# A nanobody against a fungal stress-responsive alpha-beta barrel protein

The surface this nanobody covers is mostly helical. One helix of the target presents glutamates, threonines and basic side chains, and a second stretch, running into a loop, adds proline, histidine and leucines. The target is a stress-responsive alpha-beta barrel domain-containing protein from Fungi incertae sedis, and the sequence here may be just one domain of it.

Target sequence: MAVEHVVFLKLKQMNSEEWRTISETFHGMKNKIPGILDMSIGSNFNAERNKGFTHALRVKFQDEQSLQKYADHPLHLHFKKLLVHESDPICLDWKC

Starting nanobody: QVQLQESGGGLVQPGGSLRLSCSASGSTSDLPRMGWYRQALGKQRELVANILPFDITIYIDSVKGRFTISRDNAKNMVYLQMNSLKPEDTAVYFCNALKLVGGGGIRFQTYWGQGTQVTVSS

Predicted complex (target, then binder):
């Protein structure tokens, strides 16, 4: 069963070069971490019902094992280091 | 502080090749992105290629398949191999580095080299 992994993020303000580096690192994972079928990351433009979340990311995995290997992968850990959170993210995973 | 020094520019005929080098010195830990930008006469500086950790490479469309960015972390060197050069590649090429700095959150400091001229003409 494929897995959808979605994270809502409250990130501190950043300049365009910081965002470019985060975005490039995120998308670079697709060709370096096995089992990623699709992914996207972006800034929220919805003014309502966003509960203060500023960004979201989505990763679709081939299976649950791929999600587990991603979670501990050194490149993913490096990506997480680049994020400066205002508060804890919300993460939802589901089988599809 | 990071100092960047480019070399390898010059005059070359269309279809020729050049290899640019960038030496980084000083406080070179925590450089999550290095790259090459170029500025043609009368134009804004534009990205050419970036290299990130785990050898993630990014190129603008006009150089894909012709240019290759690489680096040697042991020597703090970044290279741009430029093949199949065209007159429109004529520009000053700048090495660029972003340094990750602490202090209560992630911050990048941007560093630039002085530039090296690449001229492609018959």
């Amino acid at each position: 069963m494929a897995v959808e992994h979605v994270v809502f993020l409250k990130l501190k303000q950043m300049n365009s070069e910081e965002w470019r580096t985060i975005s490039e690192t995120f998308h670079g994972m697709k060709n370096k971490i096995p089992g990623i079928l699709d992914m996207s990351i972006g800034s929220n433009f919805n003014a309502e019902r966003n509960k203060g979340f500023t960004h979201a990311l989505r990763v679709k995995f081939q299976d649950e094992q791929s999600l587990q290997k991603y979670a501990d992968h050194p490149l993913h850990l490096h990506f997480k280091k680049l994020l400066v959170h205002e508060s804890d993210p919300i993460c939802l995973d589901w089988k599809c | 502080q990071v100092q960047l020094q480019e070399s390898g520019g010059g005059l070359v005929q269309p279809g020729g090749s050049l290899r640019l080098s960038c030496s980084a010195s000083g406080s070179t830990s925590d450089l999550p992105r290095m790259g090459w930008y170029r500025q043609a006469l009368g134009k804004q500086r534009e990205l050419v290629a970036n290299i990130l950790p785990f050898d993630i490479t990014i190129y603008i469309d006009s150089v894909k398949g012709r240019f290759t960015i690489s680096r040697d972390n042991a020597k703090n060197m970044v290279y741009l191999q430029m093949n199949s050069l065209k007159p429109e590649d004529t520009a000053v090429y700048f090495c660029n580095a972003l340094k990750l700095v602490g202090g209560g959150g992630i911050r990048f400091q941007t560093y630039w080299g002085q530039g090296t001229q690449v001229t492609v003409s018959s």

Numbering runs sequentially along each chain and follows no antibody scheme. Every structure and every effect on binding described here is predicted by computation, and none is measured.

At the start, the binder's R33 in CDR1 forms a salt bridge with target E17. CDR2 stretches from target E24 and T25 to K32, P74, L75 and H78, while the binder's F108 in CDR3 rests against target E18, T21 and L82. Each variant is built on, and compared with, the incumbent, the best design up to that point. Replacements are always in the binder.

## Around target E17, E18 and the neighbouring loop

The first variant, P53I/L98F, comes out ahead of the starting design in the prediction and becomes the incumbent. In CDR3, L98 only grazes target E17 and T21, whereas phenylalanine lies against both and against E18. A flat ring can cover the threonine methyl group and the nonpolar stems of the glutamates. In CDR2, I53 keeps the proline's contact with target H78 and adds L75, while the binder's F54 picks up target H73 and its I56 picks up target K32. This variant cannot divide the credit between its replacements.

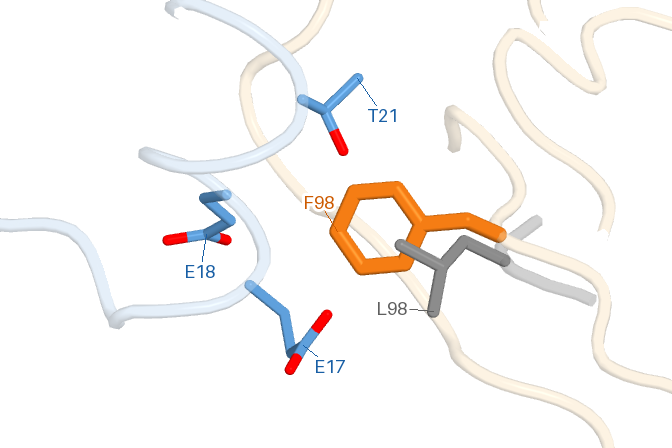
L98F beside target E17, E18 and T21, with the old side chain in gray, the new one in orange and target residues in blue. Each close-up shows one of several predicted models, with close polar atoms joined by dashes; the discussion ignores those that don't recur across predictions.

R33V/L100I falls behind in the prediction and is set aside. The arginine has a salt bridge to target E17 and a hydrogen bond to T21; valine merely leans on T21. In CDR3, position 100 trades a glancing contact with target K81 for packing against L82. The lost polar bonds are the likelier cause, though both positions change together.

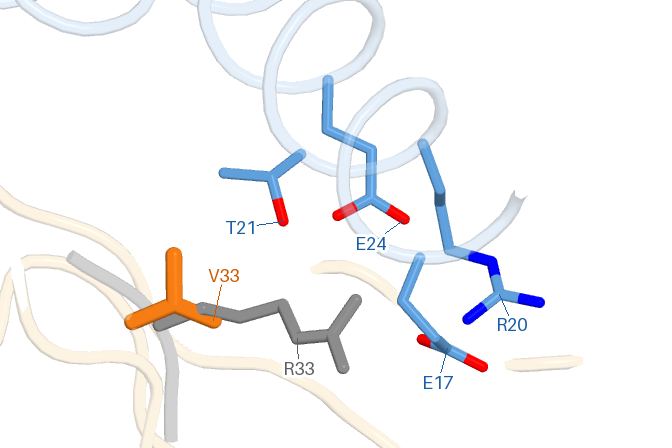
R33V with target E17, R20, T21 and E24.

With F108S, the prediction puts the variant ahead, and the serine is kept. The phenylalanine sits against target E18 and L82. Serine gives up L82 but stays against E18 and forms a side-chain hydrogen bond to it. The binder's R33 also gains a hydrogen bond to the backbone of target E17, and its N50 settles against target E24. A small hydroxyl plausibly suits the glutamate's charged end better than a bulky ring does.

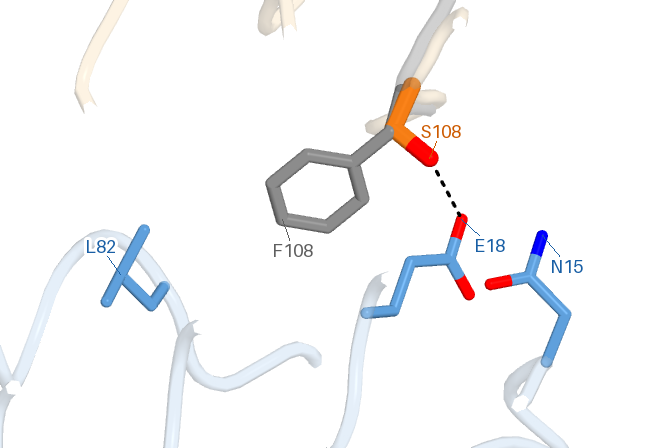
F108S with target N15, E18 and L82.

I106Y comes out about level in the prediction, so the incumbent stands. At this CDR3 position, isoleucine just brushes V84 in the target's loop, and tyrosine makes fuller contact with it. That modest addition brings no evident benefit.

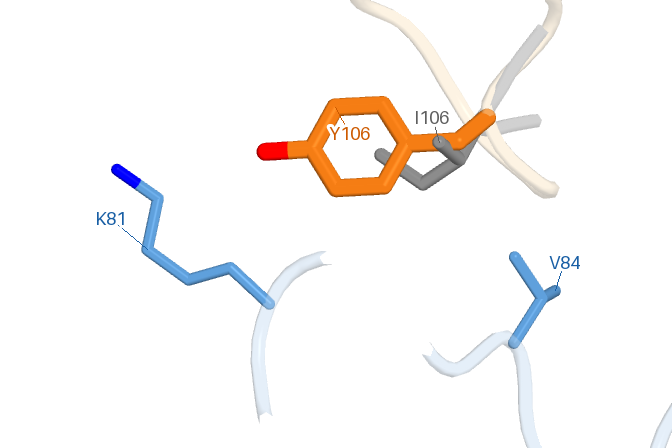
I106Y near target K81 and V84.

## Along the helix from target E17 to K32

R33Y lands far behind in the prediction. The arginine's salt bridge and hydrogen bonds to target E17 and T21 disappear, and the tyrosine instead touches and hydrogen-bonds to target H78. The binder shifts, and its N50 and L52 lose their hold on target E24. A neutral ring apparently cannot anchor the binder on this helix as the long, positively charged arginine does.

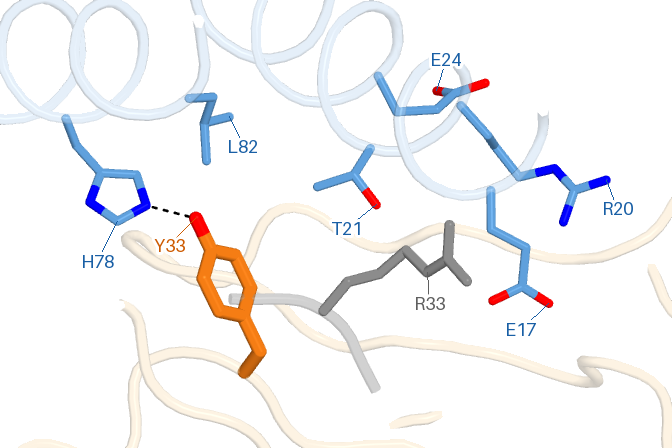
R33Y with target E17, R20, T21, E24, H78 and L82.

L52I also comes out far behind in the prediction. Both side chains at this CDR2 position lie against target E24 and T25, so the contacts do not explain the drop. Isoleucine branches closer to the backbone, which may fit poorly here.

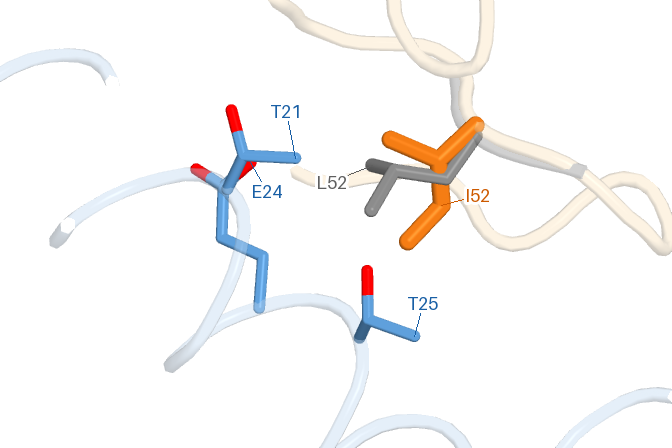
L52I against target T21, E24 and T25.

For D55G/F98A, the predicted result is far behind the incumbent. The complex can no longer be modelled with confidence, so there are no new contacts to read. Alanine removes the ring that covers target E17, E18 and T21. Glycine removes a CDR2 aspartate that only skims target K32, and it may loosen that loop. Either replacement, or both, could be responsible.

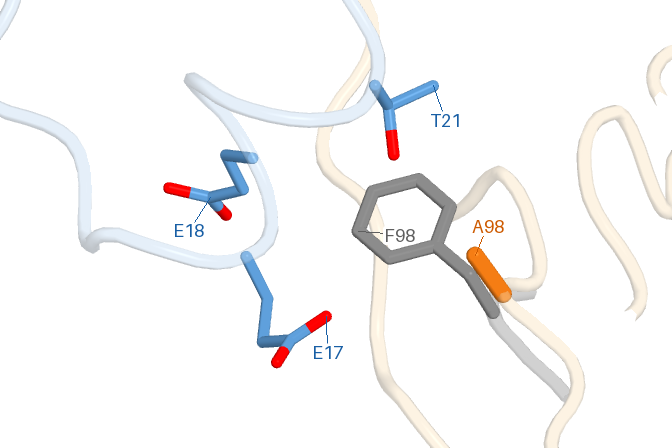
F98A with target E17, E18 and T21.

R33A trails far behind in the prediction. Alanine retains only a faint contact with target T21 and none of the bonds to E17 or T21, and the binder's N50 no longer lies against target E24. Arginine has the apparent drawback of sitting near the like charge of target R20, but this lone replacement suggests that its polar bonds are worth much more than that repulsion costs.

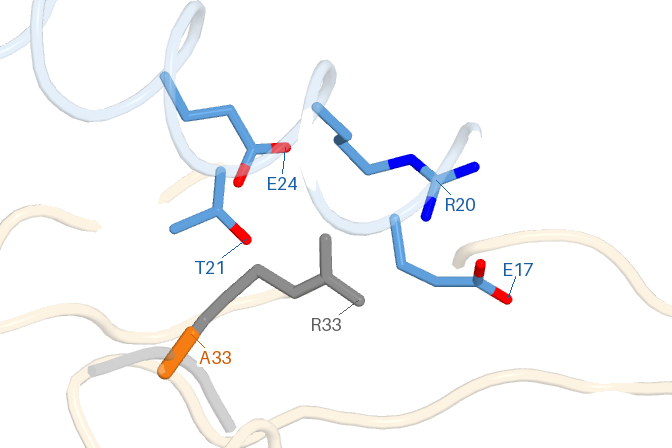
R33A with target E17, R20, T21 and E24.

The prediction places F98Y behind, and phenylalanine stays. Tyrosine covers the same target residues, E17, E18 and T21, so the contacts offer no explanation. One possibility is that its hydroxyl is partly buried without finding a partner.

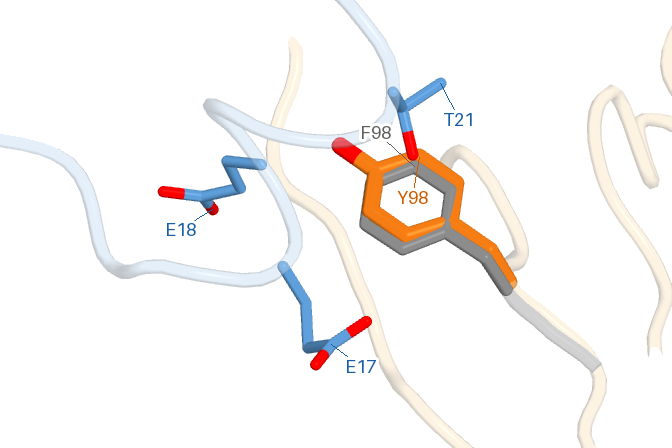
F98Y against target E17, E18 and T21.

## CDR3 and the target's loops

G102L/I106Y comes out ahead in the prediction and takes over as incumbent. G102 has no consistent contact with the target, while leucine reaches L82 and V84. Position 106 goes from brushing V84 to lying among target K12, M14, E18, I22 and V84, with hydrogen bonds to the backbone of L82 and V84. Elsewhere, the binder's P32 meets target T21, its I56 meets T25 and its S108 bonds to N15. The binder's N50 lets go of target E24, and its F54 leaves H73.

Since I106Y alone makes no clear difference on the same incumbent, the gain depends on G102L. The leucine may hold CDR3 so that the tyrosine can seat itself, although G102L is never tried alone.

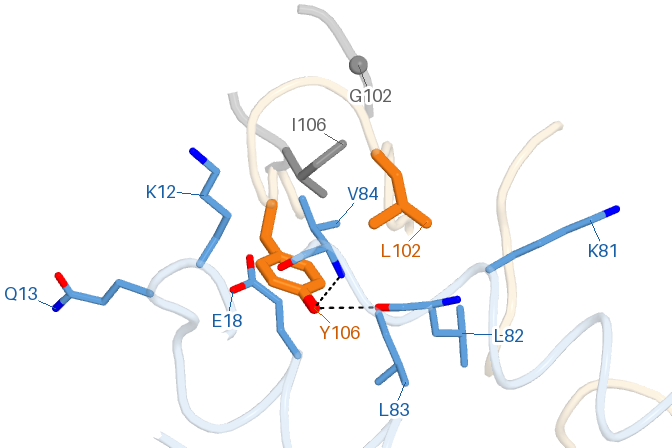
G102L/I106Y with target K12, Q13, E18, K81, L82, L83 and V84, the old binder superimposed on the new pose.

F98W/G103E finishes far behind in the prediction. Tryptophan keeps target E18 and T21 but loses E17. In CDR3, G103 lightly touches target V84, and the glutamate finds no lasting partner. The binder's L102 comes off target L82, its P32 off T21 and its I56 off T25. New contacts, from binder N50 to target E24 and binder L100 to target L82, do not make up for this. An oversized ring or a charge near the hydrophobic loop could each disturb the fit.

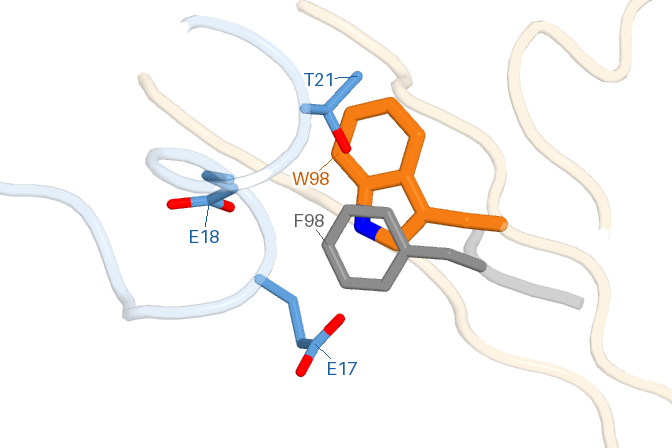
F98W with target E17, E18 and T21.

## CDR2 and the contacts on either side

I53P, which restores the starting residue, moves ahead in the prediction and is carried forward. Isoleucine touches target T25, L75 and H78, and proline only H78. However, the binder's N50 regains its hydrogen bond to target E24, and its D55 forms a backbone hydrogen bond with target K32, although its I56 loses that lysine. Proline may hold CDR2 in a shape that favors these bonds. This hints that L98F supplied the first variant's gain, though the surrounding sequence has since changed.

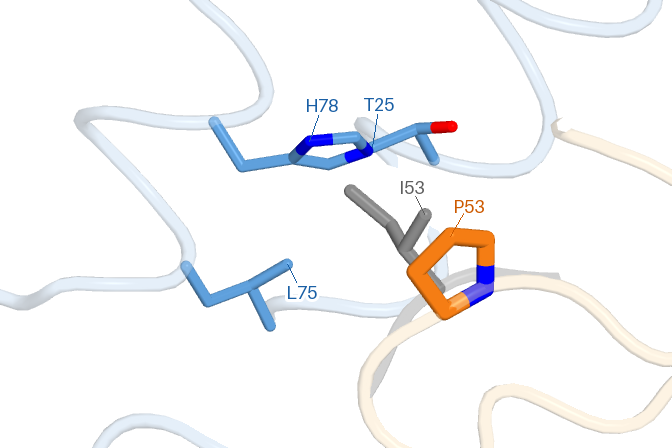
I53P with target T25, L75 and H78.

F54L/L100Q drops far behind in the prediction. Leucine at 54 keeps target P74 and L75 but loses H78 and the backbone hydrogen bond with target K32. Position 100 stays marginal, grazing target E18 and T21 instead of E18 and L82, and the binder's L102 loses target V84. The phenylalanine ring may be needed to span the patch from P74 to H78, but the glutamine could share the blame.

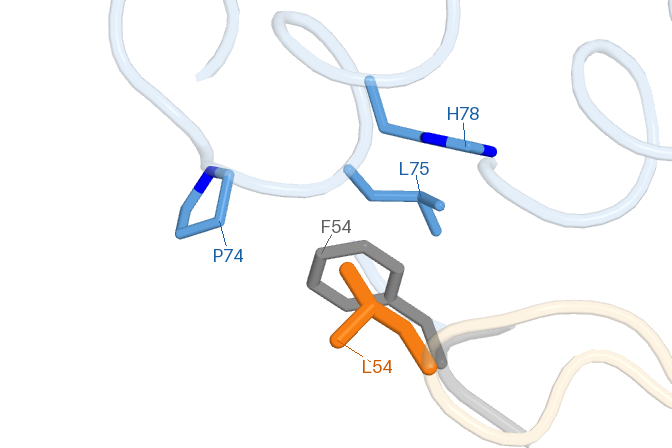
F54L with target P74, L75 and H78.

Far behind is also where the prediction puts F54Y/L102F. Tyrosine at 54 loses the same links to target H78 and K32 as leucine, so aromatic character may not be enough. Phenylalanine at 102 leaves target L82 and V84 and only skims K81. The binder's D55 and S108 lose their hydrogen bonds to target K32 and N15. Its I56 swaps target T25 for K32, and its P32 gains target L82. With both ends of the interface disturbed, neither replacement can be singled out.

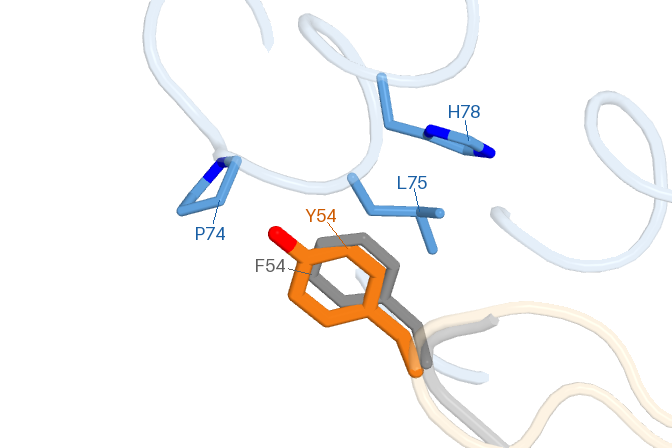
F54Y with target P74, L75 and H78.

G103A/Y106K comes out behind in the prediction. Neither new residue keeps a regular contact with the target, so the tyrosine's broad packing and its bonds to the backbone of L82 and V84 are gone, along with the glycine's light touch on V84. In CDR2, F54 loses target H78, D55 loses its bond to target K32, and I56 moves from T25 to K32. A flexible, charged lysine probably suits the tyrosine's largely nonpolar site poorly, though the alanine may contribute.

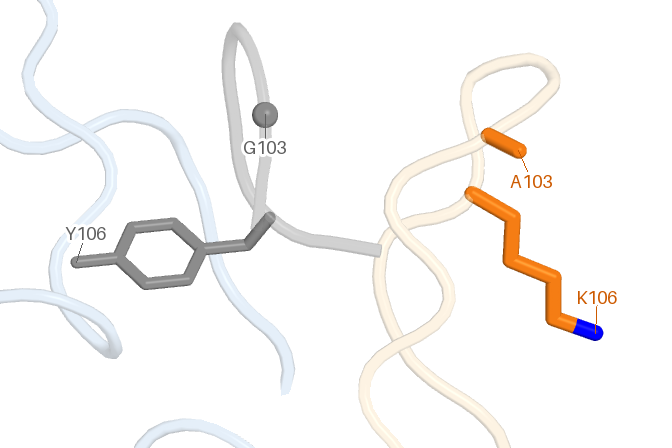
G103A/Y106K with the old binder superimposed on the new pose, no target residue being near enough to draw.

N50I/I56V ends up roughly even in the prediction and is not adopted. Isoleucine at 50 cannot form the asparagine's hydrogen bond to target E24. Valine at 56 keeps target G28 and L75 and exchanges T25 for K32. The binder's R33 gives up its bonds to target E17 and T21, lies against R20 and forms a salt bridge with E24. This new acidic partner may offset the losses.

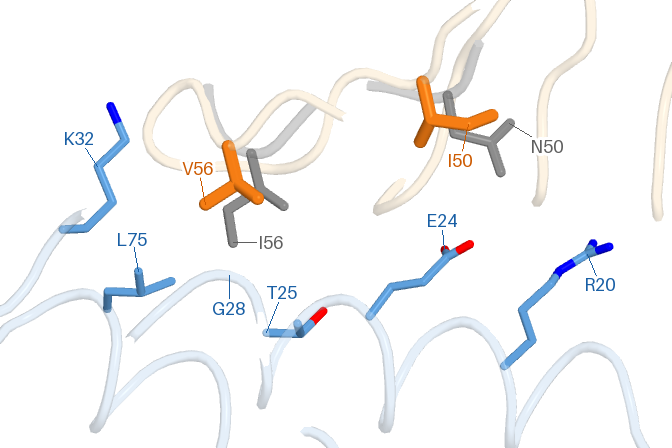
N50I/I56V with target R20, E24, T25, G28, K32 and L75.

## The whole interface

The best design overall is the incumbent left by I53P. It differs from the start by L98F/G102L/I106Y/F108S, all in CDR3, and comes out far ahead of it in the prediction, with a confidently modelled interface.

Final nanobody: QVQLQESGGGLVQPGGSLRLSCSASGSTSDLPRMGWYRQALGKQRELVANILPFDITIYIDSVKGRFTISRDNAKNMVYLQMNSLKPEDTAVYFCNAFKLVLGGGYRSQTYWGQGTQVTVSS

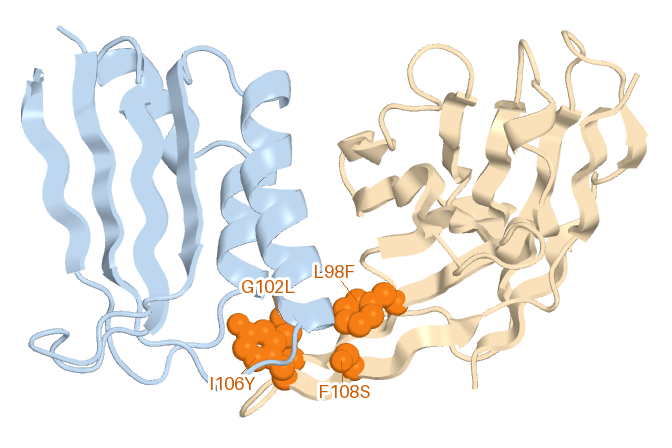
The final complex, with the target in pale blue, the binder in pale orange and side chains that differ from the start as orange spheres.

Along the target's helix from E17 to E24, the predictions favor arginine at binder position 33, paired with a glutamate, and phenylalanine at 98 over target E17, E18 and T21. They prefer serine to phenylalanine at 108, where it bonds to target E18 and N15. At the target's loops, they favor leucine at 102 together with tyrosine at 106, covering L82 and V84 and bonding to their backbone. In CDR2, they favor leucine at 52 against target E24 and T25, proline at 53 against H78 and, on evidence from paired replacements only, phenylalanine at 54 across P74, L75 and H78. Binder positions 50 and 56 appear more tolerant, at least when changed together.

The predictions argue against removing the arginine at 33, putting isoleucine at 52 or adding a hydroxyl to the ring at 98. Alanine or tryptophan at 98, phenylalanine at 102, and charges at 103 or 106 are also suspect, although each fares poorly only alongside another replacement. Extra bulk or a wider set of contacts is no reliable guide on this surface, where even a near-identical side chain can weaken predicted binding.